# A nanobody against an acidic face of a Halalkaliarchaeum oxidoreductase

An acidic protein surface poses a problem of solvation: its carboxylates hold water tightly, and a binder must compensate for any water it displaces. The site studied here, on an oxidoreductase molybdopterin-binding domain-containing protein from Halalkaliarchaeum, mixes such groups with nonpolar side chains. The binder is a nanobody (VHH). Nothing is measured in a laboratory: structures and outcomes alike are computed predictions.

Target sequence: MQTNPQLVDDTAPIDEETIDGEPRESYSPAETHPEPERIRIGGHDDYSLDRASARERFEWQQVDFSTRCHSGTLIEGVWEGVPVADVLDAADPSPETTHVALIGVDGYTRCVPVLEVLDGIVGFDCVDERDDGAPRVVAPGLDSQASVMRLRAIEPLSLAPGEDPGDVEVALPE

Starting nanobody: DVQLVESGGGLVQPGGSLRLSCAASESFHRAPTTAWYRQGPGEQRELVAVILYNVGPYYADSVKGRFTISRDNAKNMVYLLMSNLRPEDTAVYYCNRTSNIPWGQGTQVTVSS

Numbering is sequential along each chain, not by an antibody scheme. In the starting model, the nanobody's CDR1 meets target A85, D86 and D89. CDR2 also binds against target D89 and reaches V114 and L118, while CDR3 contacts a region including target E59, P83 and D119. Each variant is compared with the baseline, the best design so far.

## 1. Positions 53 and 98

Mutating Y to F at position 53 and T to V at position 98 is predicted to diminish binding. In CDR2, F53 keeps the backbone hydrogen bond to target D89. In CDR3, T98 rests against target A85, L118 and D119, whereas V98 lies against D119 and G120 and forms a backbone hydrogen bond to Q61. Leaving the nonpolar pair may be costly, but neither mutation is tested alone.

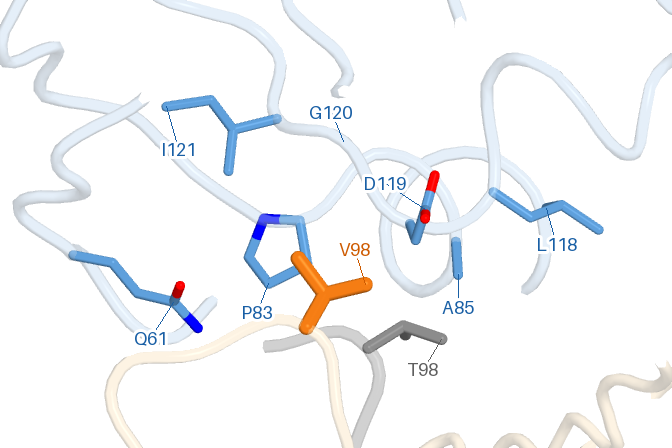
T to V at position 98, with the old side chain gray, the new one orange, and target residues including Q61, A85, L118 and D119 blue. Only one of the repeated predictions is pictured each time, with dashes for its possible hydrogen bonds; the text counts only contacts that most of the models share.

## 2. Position 33

With T to Y at position 33, computed binding goes down sharply. The CDR1 threonine touches target A85 and hydrogen-bonds to D86. A phenol ring may be too large here, though the variant yields no reliable pose to inspect.

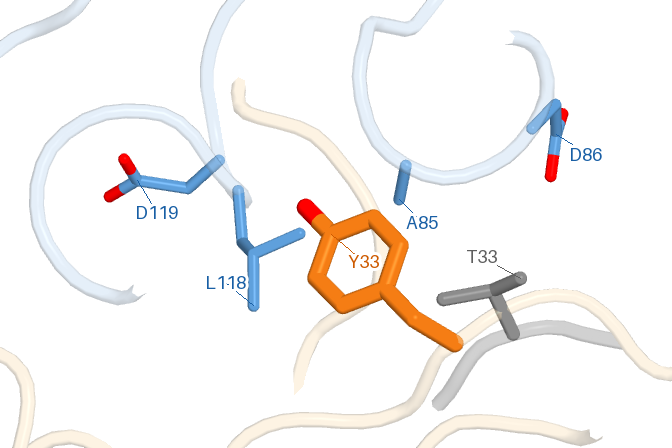
T to Y at position 33, with target A85, D86, L118 and D119.

## 3. Positions 52 and 99

The variant with L to F at position 52 and S to V at position 99 scores far below the baseline. In CDR2, F52 retains target A85 and D89 and adds L118. In CDR3, V99 retains target P83 and adds Q61, G120 and I121. These extra contacts do not explain the decline.

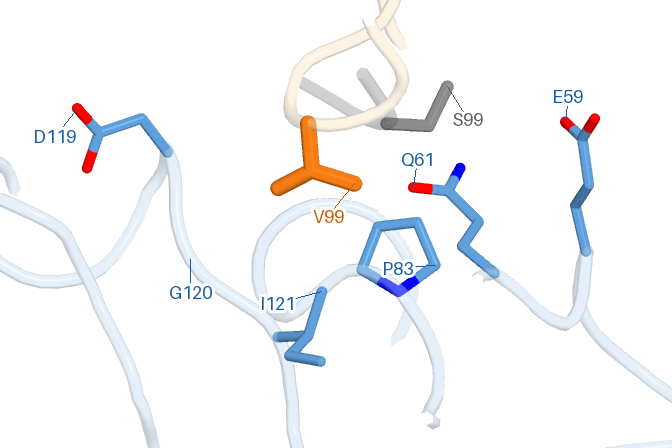
S to V at position 99, with target Q61, P83, G120 and I121.

## 4. Position 52

Changing L to Y at position 52 is predicted to destabilize the complex greatly. Leucine fits against target A85 and D89, while the tyrosine variant cannot be placed with confidence. A rigid ring may suit this helical surface less well than a branched aliphatic chain.

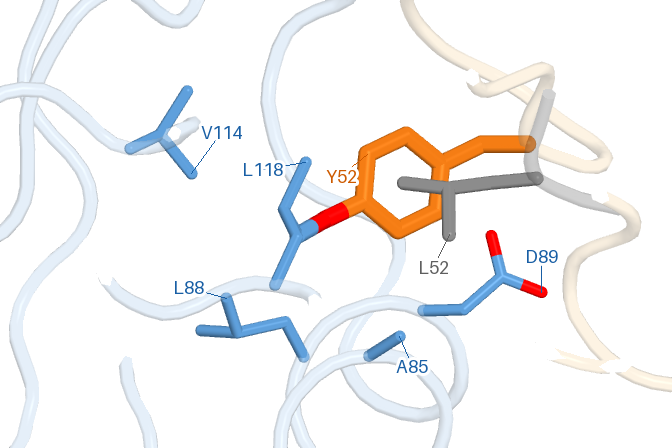
L to Y at position 52, with target A85, D89 and L118.

## 5. Position 54

The modelled interaction gets much weaker with N to V at position 54. This CDR2 asparagine makes a backbone hydrogen bond to target D89 and also bonds to that residue's main chain through its side-chain amide. Valine keeps the former and adds packing against target D92, but has no amide. That loss is a plausible cause, even though binder Y58 gains a hydrogen bond to the target T97 backbone.

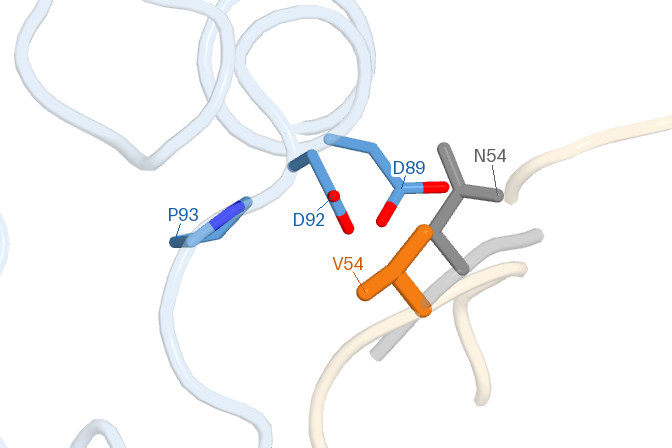
N to V at position 54, with target D89, D92 and P93.

## 6. Positions 58 and 98

Together, Y to W at position 58 and T to E at position 98 are predicted to diminish binding severely. In the baseline, Y58 of CDR2 covers target V114 and L118, and binder T98 adjoins target D119. Added bulk or repulsion between carboxylates could be responsible, but no dependable pose is available to distinguish them.

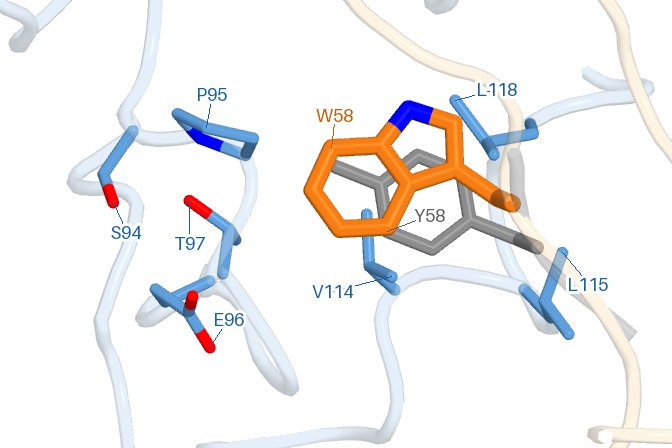
Y to W at position 58, with target T97, V114, L115 and L118.

## 7. Positions 54 and 58

Combining N to Y at position 54 with Y to R at position 58 sends computed binding far down. The variant removes the amide that bonds to target D89 and puts a charge where a ring covered target V114 and L118. Either could hurt, and the new arrangement is uncertain.

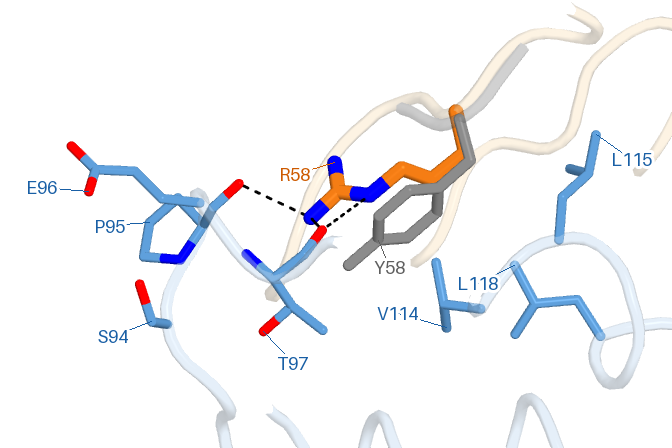
Y to R at position 58, with target T97, V114, L115 and L118.

## 8. Position 98

Mutating T to G at position 98 leaves the modelled interaction much weaker. Glycine holds none of threonine's contacts with target A85, L118 and D119. The nanobody shifts, and its N100 meets target Q61, suggesting that a side chain at 98 helps seat CDR3.

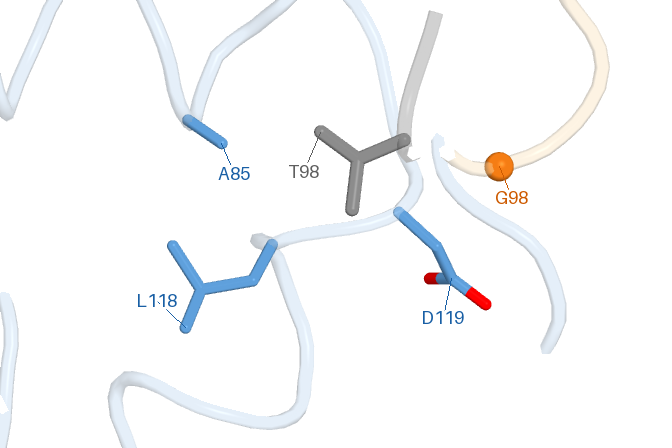
T to G at position 98, with target A85, L118 and D119.

## 9. Position 98

With T to R at position 98, the variant scores far below the baseline. Arginine could in principle pair with target D119, but no trustworthy pose emerges. The spot that threonine occupies beside target A85 and L118 may be unsuited to a long, charged chain.

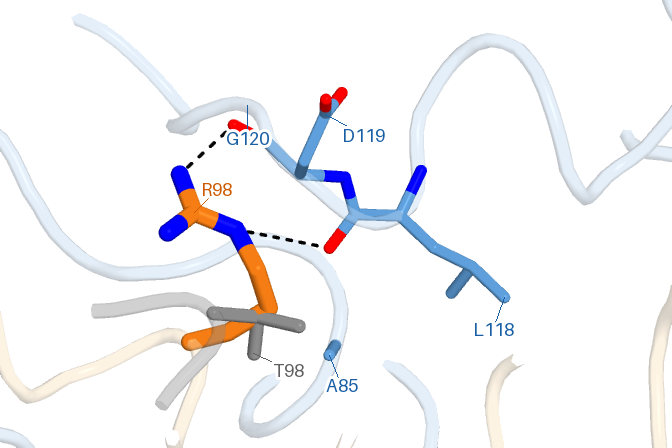
T to R at position 98, with target A85, L118, D119 and G120.

## 10. Position 33

Changing T to V at position 33 is predicted to destabilize the complex markedly. Valine preserves threonine's shape and its contact with target A85 but loses the hydrogen bond to D86, while binder V50 gains contact with target L115. The hydroxyl appears to matter in this baseline, where it has a partner.

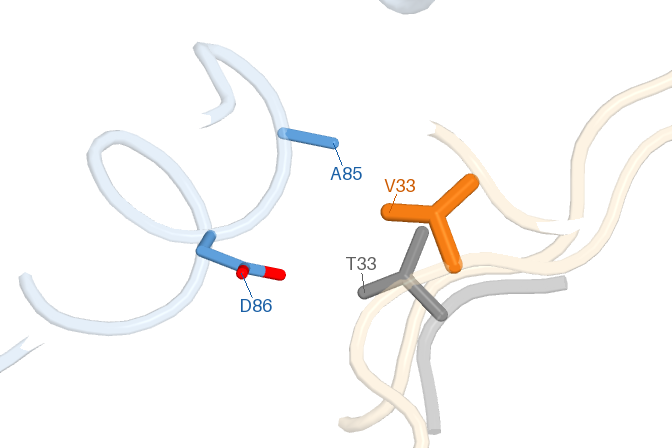
T to V at position 33, with target A85 and D86.

## 11. Position 58

Computed binding goes down steeply with Y to N at position 58. Asparagine still reaches target L118 but loses V114. A small polar group is probably a poor substitute for a ring over these hydrophobic residues.

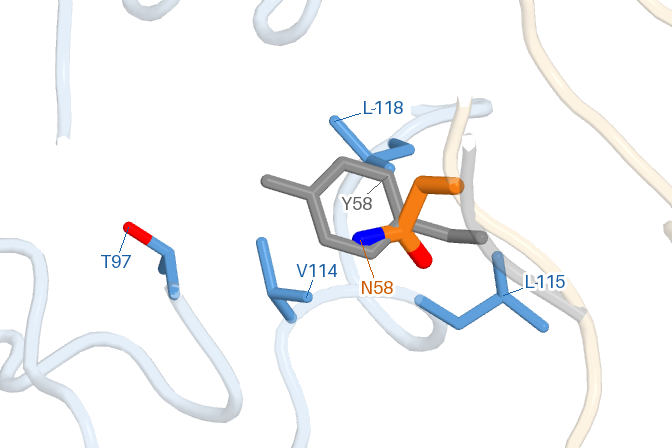
Y to N at position 58, with target T97, V114, L115 and L118.

## 12. Position 99

Mutating S to A at position 99 is predicted to boost binding. Alanine stays against target P83 and adds a backbone hydrogen bond to D119. In the binder framework, Y37 also gains a hydrogen bond to target D119, while L47 loses contact with that aspartate. Binder V55 reaches target P95, and binder Y58 bonds to the target T97 backbone.

Shedding a hydroxyl without adding bulk may let the loop settle better against the proline. This variant replaces the starting design as the baseline.

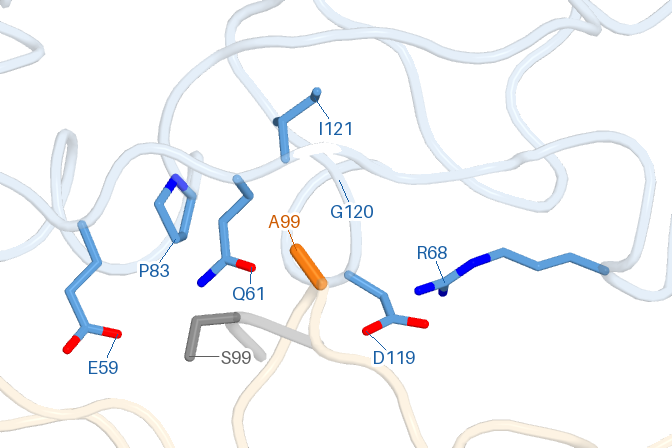
S to A at position 99, with target Q61, P83, D119 and G120.

## 13. Positions 98 and 100

The modelled interaction gets stronger with T to P at position 98 and N to R at position 100. Residue 98 trades target L118, its remaining contact in this baseline, for A85. Where binder N100 only grazes target Q61, R100 lies along Q61 and P83 and forms salt bridges with E59 and D86.

Binder V55 and Y58 gain packing on target T97 and L115, respectively. Meanwhile, binder T33 loses its hold on target A85 and D86, and binder V55 its backbone bond to target D89. Charge pairing and a stiffer loop are both plausible benefits, but their shares cannot be separated. Both mutations join A99 in the baseline.

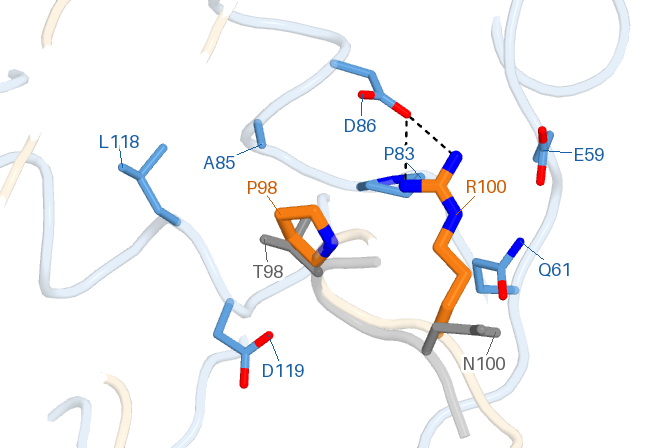
T to P at position 98 and N to R at position 100, with target E59, Q61, P83, A85 and D86.

## 14. Positions 52 and 54

A variant carrying L to F at position 52 and N to S at position 54 scores below the baseline. Like leucine, F52 touches target A85, D89 and L118. Serine exchanges asparagine's hydrogen bonds with target D89 for one to D92, although binder R30 gains a bond to the D89 backbone. Either mutation may contribute to the decline.

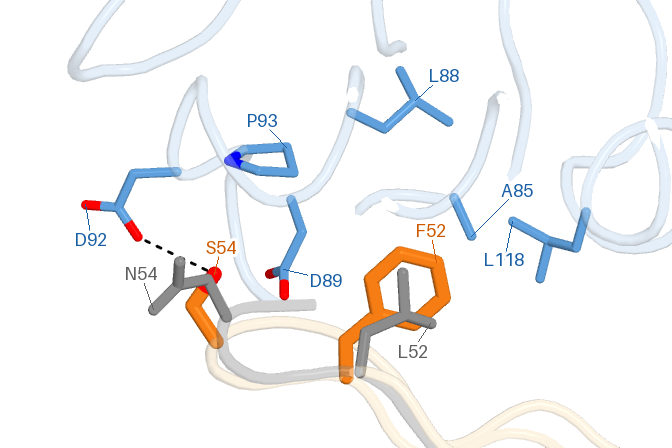
N to S at position 54 and L to F at position 52, with target A85, D89, D92 and L118.

## 15. Position 56

Changing G to I at position 56 is predicted to destabilize the complex. This CDR2 glycine only skims target P95, and isoleucine makes fuller contact. However, binder L52 leaves target A85, and binder N54 loses its hydrogen bonds to target D89. The new side chain seems to displace the neighbouring loop.

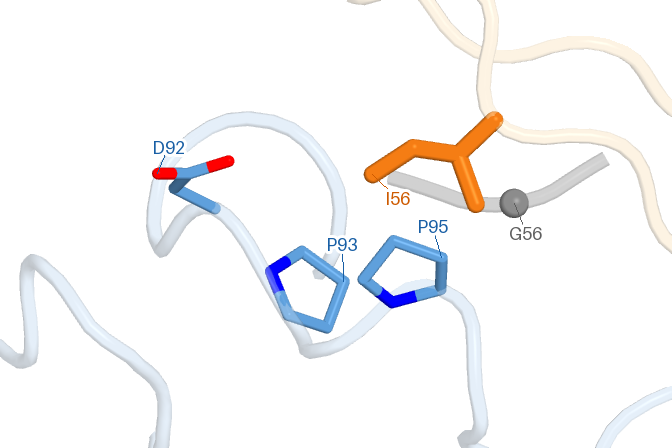
G to I at position 56, with the old binder laid onto the new pose beside target D92, P93 and P95.

## 16. Positions 52 and 98

With L to G at position 52 and P to L at position 98, computed binding goes down. G52 gives up target A85 and L118 and scarcely reaches D89, while L98 adds target L118 and D119 to proline's contact with A85. CDR1 gains contacts, but binder V55 leaves target P95 and T97, and binder Y58 loses its hydrogen bond. A loosened CDR2 may outweigh the gains.

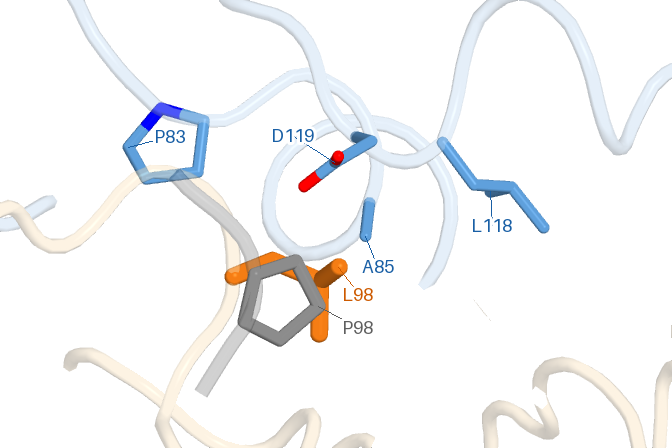
P to L at position 98, with target P83, A85, L118 and D119.

## 17. Position 52

On its own, L to F at position 52 is predicted to diminish binding. The ring keeps leucine's partners, target A85, D89 and L118, but binder V55 loses target T97 and binder Y58 loses target L115. An aromatic residue here appears to disturb the fit farther along CDR2.

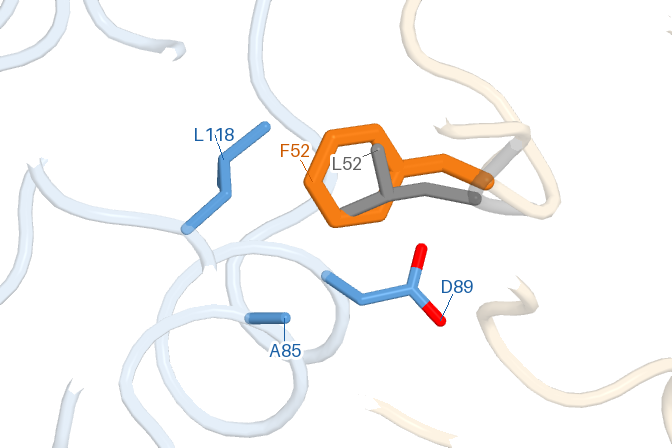
L to F at position 52, with target A85, D89 and L118.

## 18. Positions 29 and 33

Mutating H to L at position 29 and T to V at position 33 leaves computed binding essentially unchanged. Neither residue at 29 makes a lasting contact, and both at 33 merely brush target A85, D86 and D89. Unlike in variant 10, the threonine has no hydrogen bond to D86 to lose, which may explain the tolerance. Neither mutation is kept.

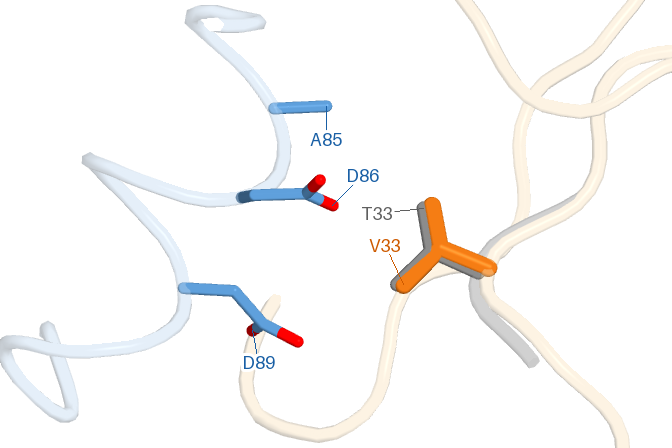
T to V at position 33, with target A85, D86 and D89.

## What this target wants from a binder

The best design is variant 13, which scores far above the start and has a confidently predicted interface. It carries T to P at position 98, S to A at position 99 and N to R at position 100.

Final nanobody: DVQLVESGGGLVQPGGSLRLSCAASESFHRAPTTAWYRQGPGEQRELVAVILYNVGPYYADSVKGRFTISRDNAKNMVYLLMSNLRPEDTAVYYCNRPARIPWGQGTQVTVSS

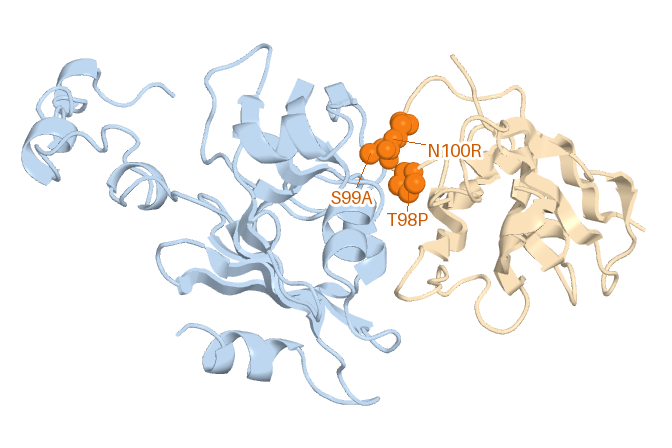
The whole final complex, with the target pale blue, the binder pale orange and the side chains that differ from the start as orange spheres.

In CDR3, the predictions favor compact residues flanked by positive charges. Binder P98 sits on target A85, and binder A99 on target P83. Binder R97 pairs with target E59, and binder R100 spans target E59 and D86, although the benefit of P98 and R100 is established only as a pair.

In CDR2, they favor leucine at 52, an asparagine at 54 bonded to the target D89 backbone, glycine at 56, and tyrosine at 58 over target V114, L115 and L118. Binder L47, V50 and V55 extend the nonpolar packing, and binder Y37 bonds to target D119, though these positions are not varied.

The predictions disfavor aromatic rings at 52, glycine or arginine at 98, and removal of a polar group that has a partner, as T33 does at the start. Extra contacts at one position are no guarantee of better computed binding, especially when they cost the hydrogen bonds and packing of CDR2.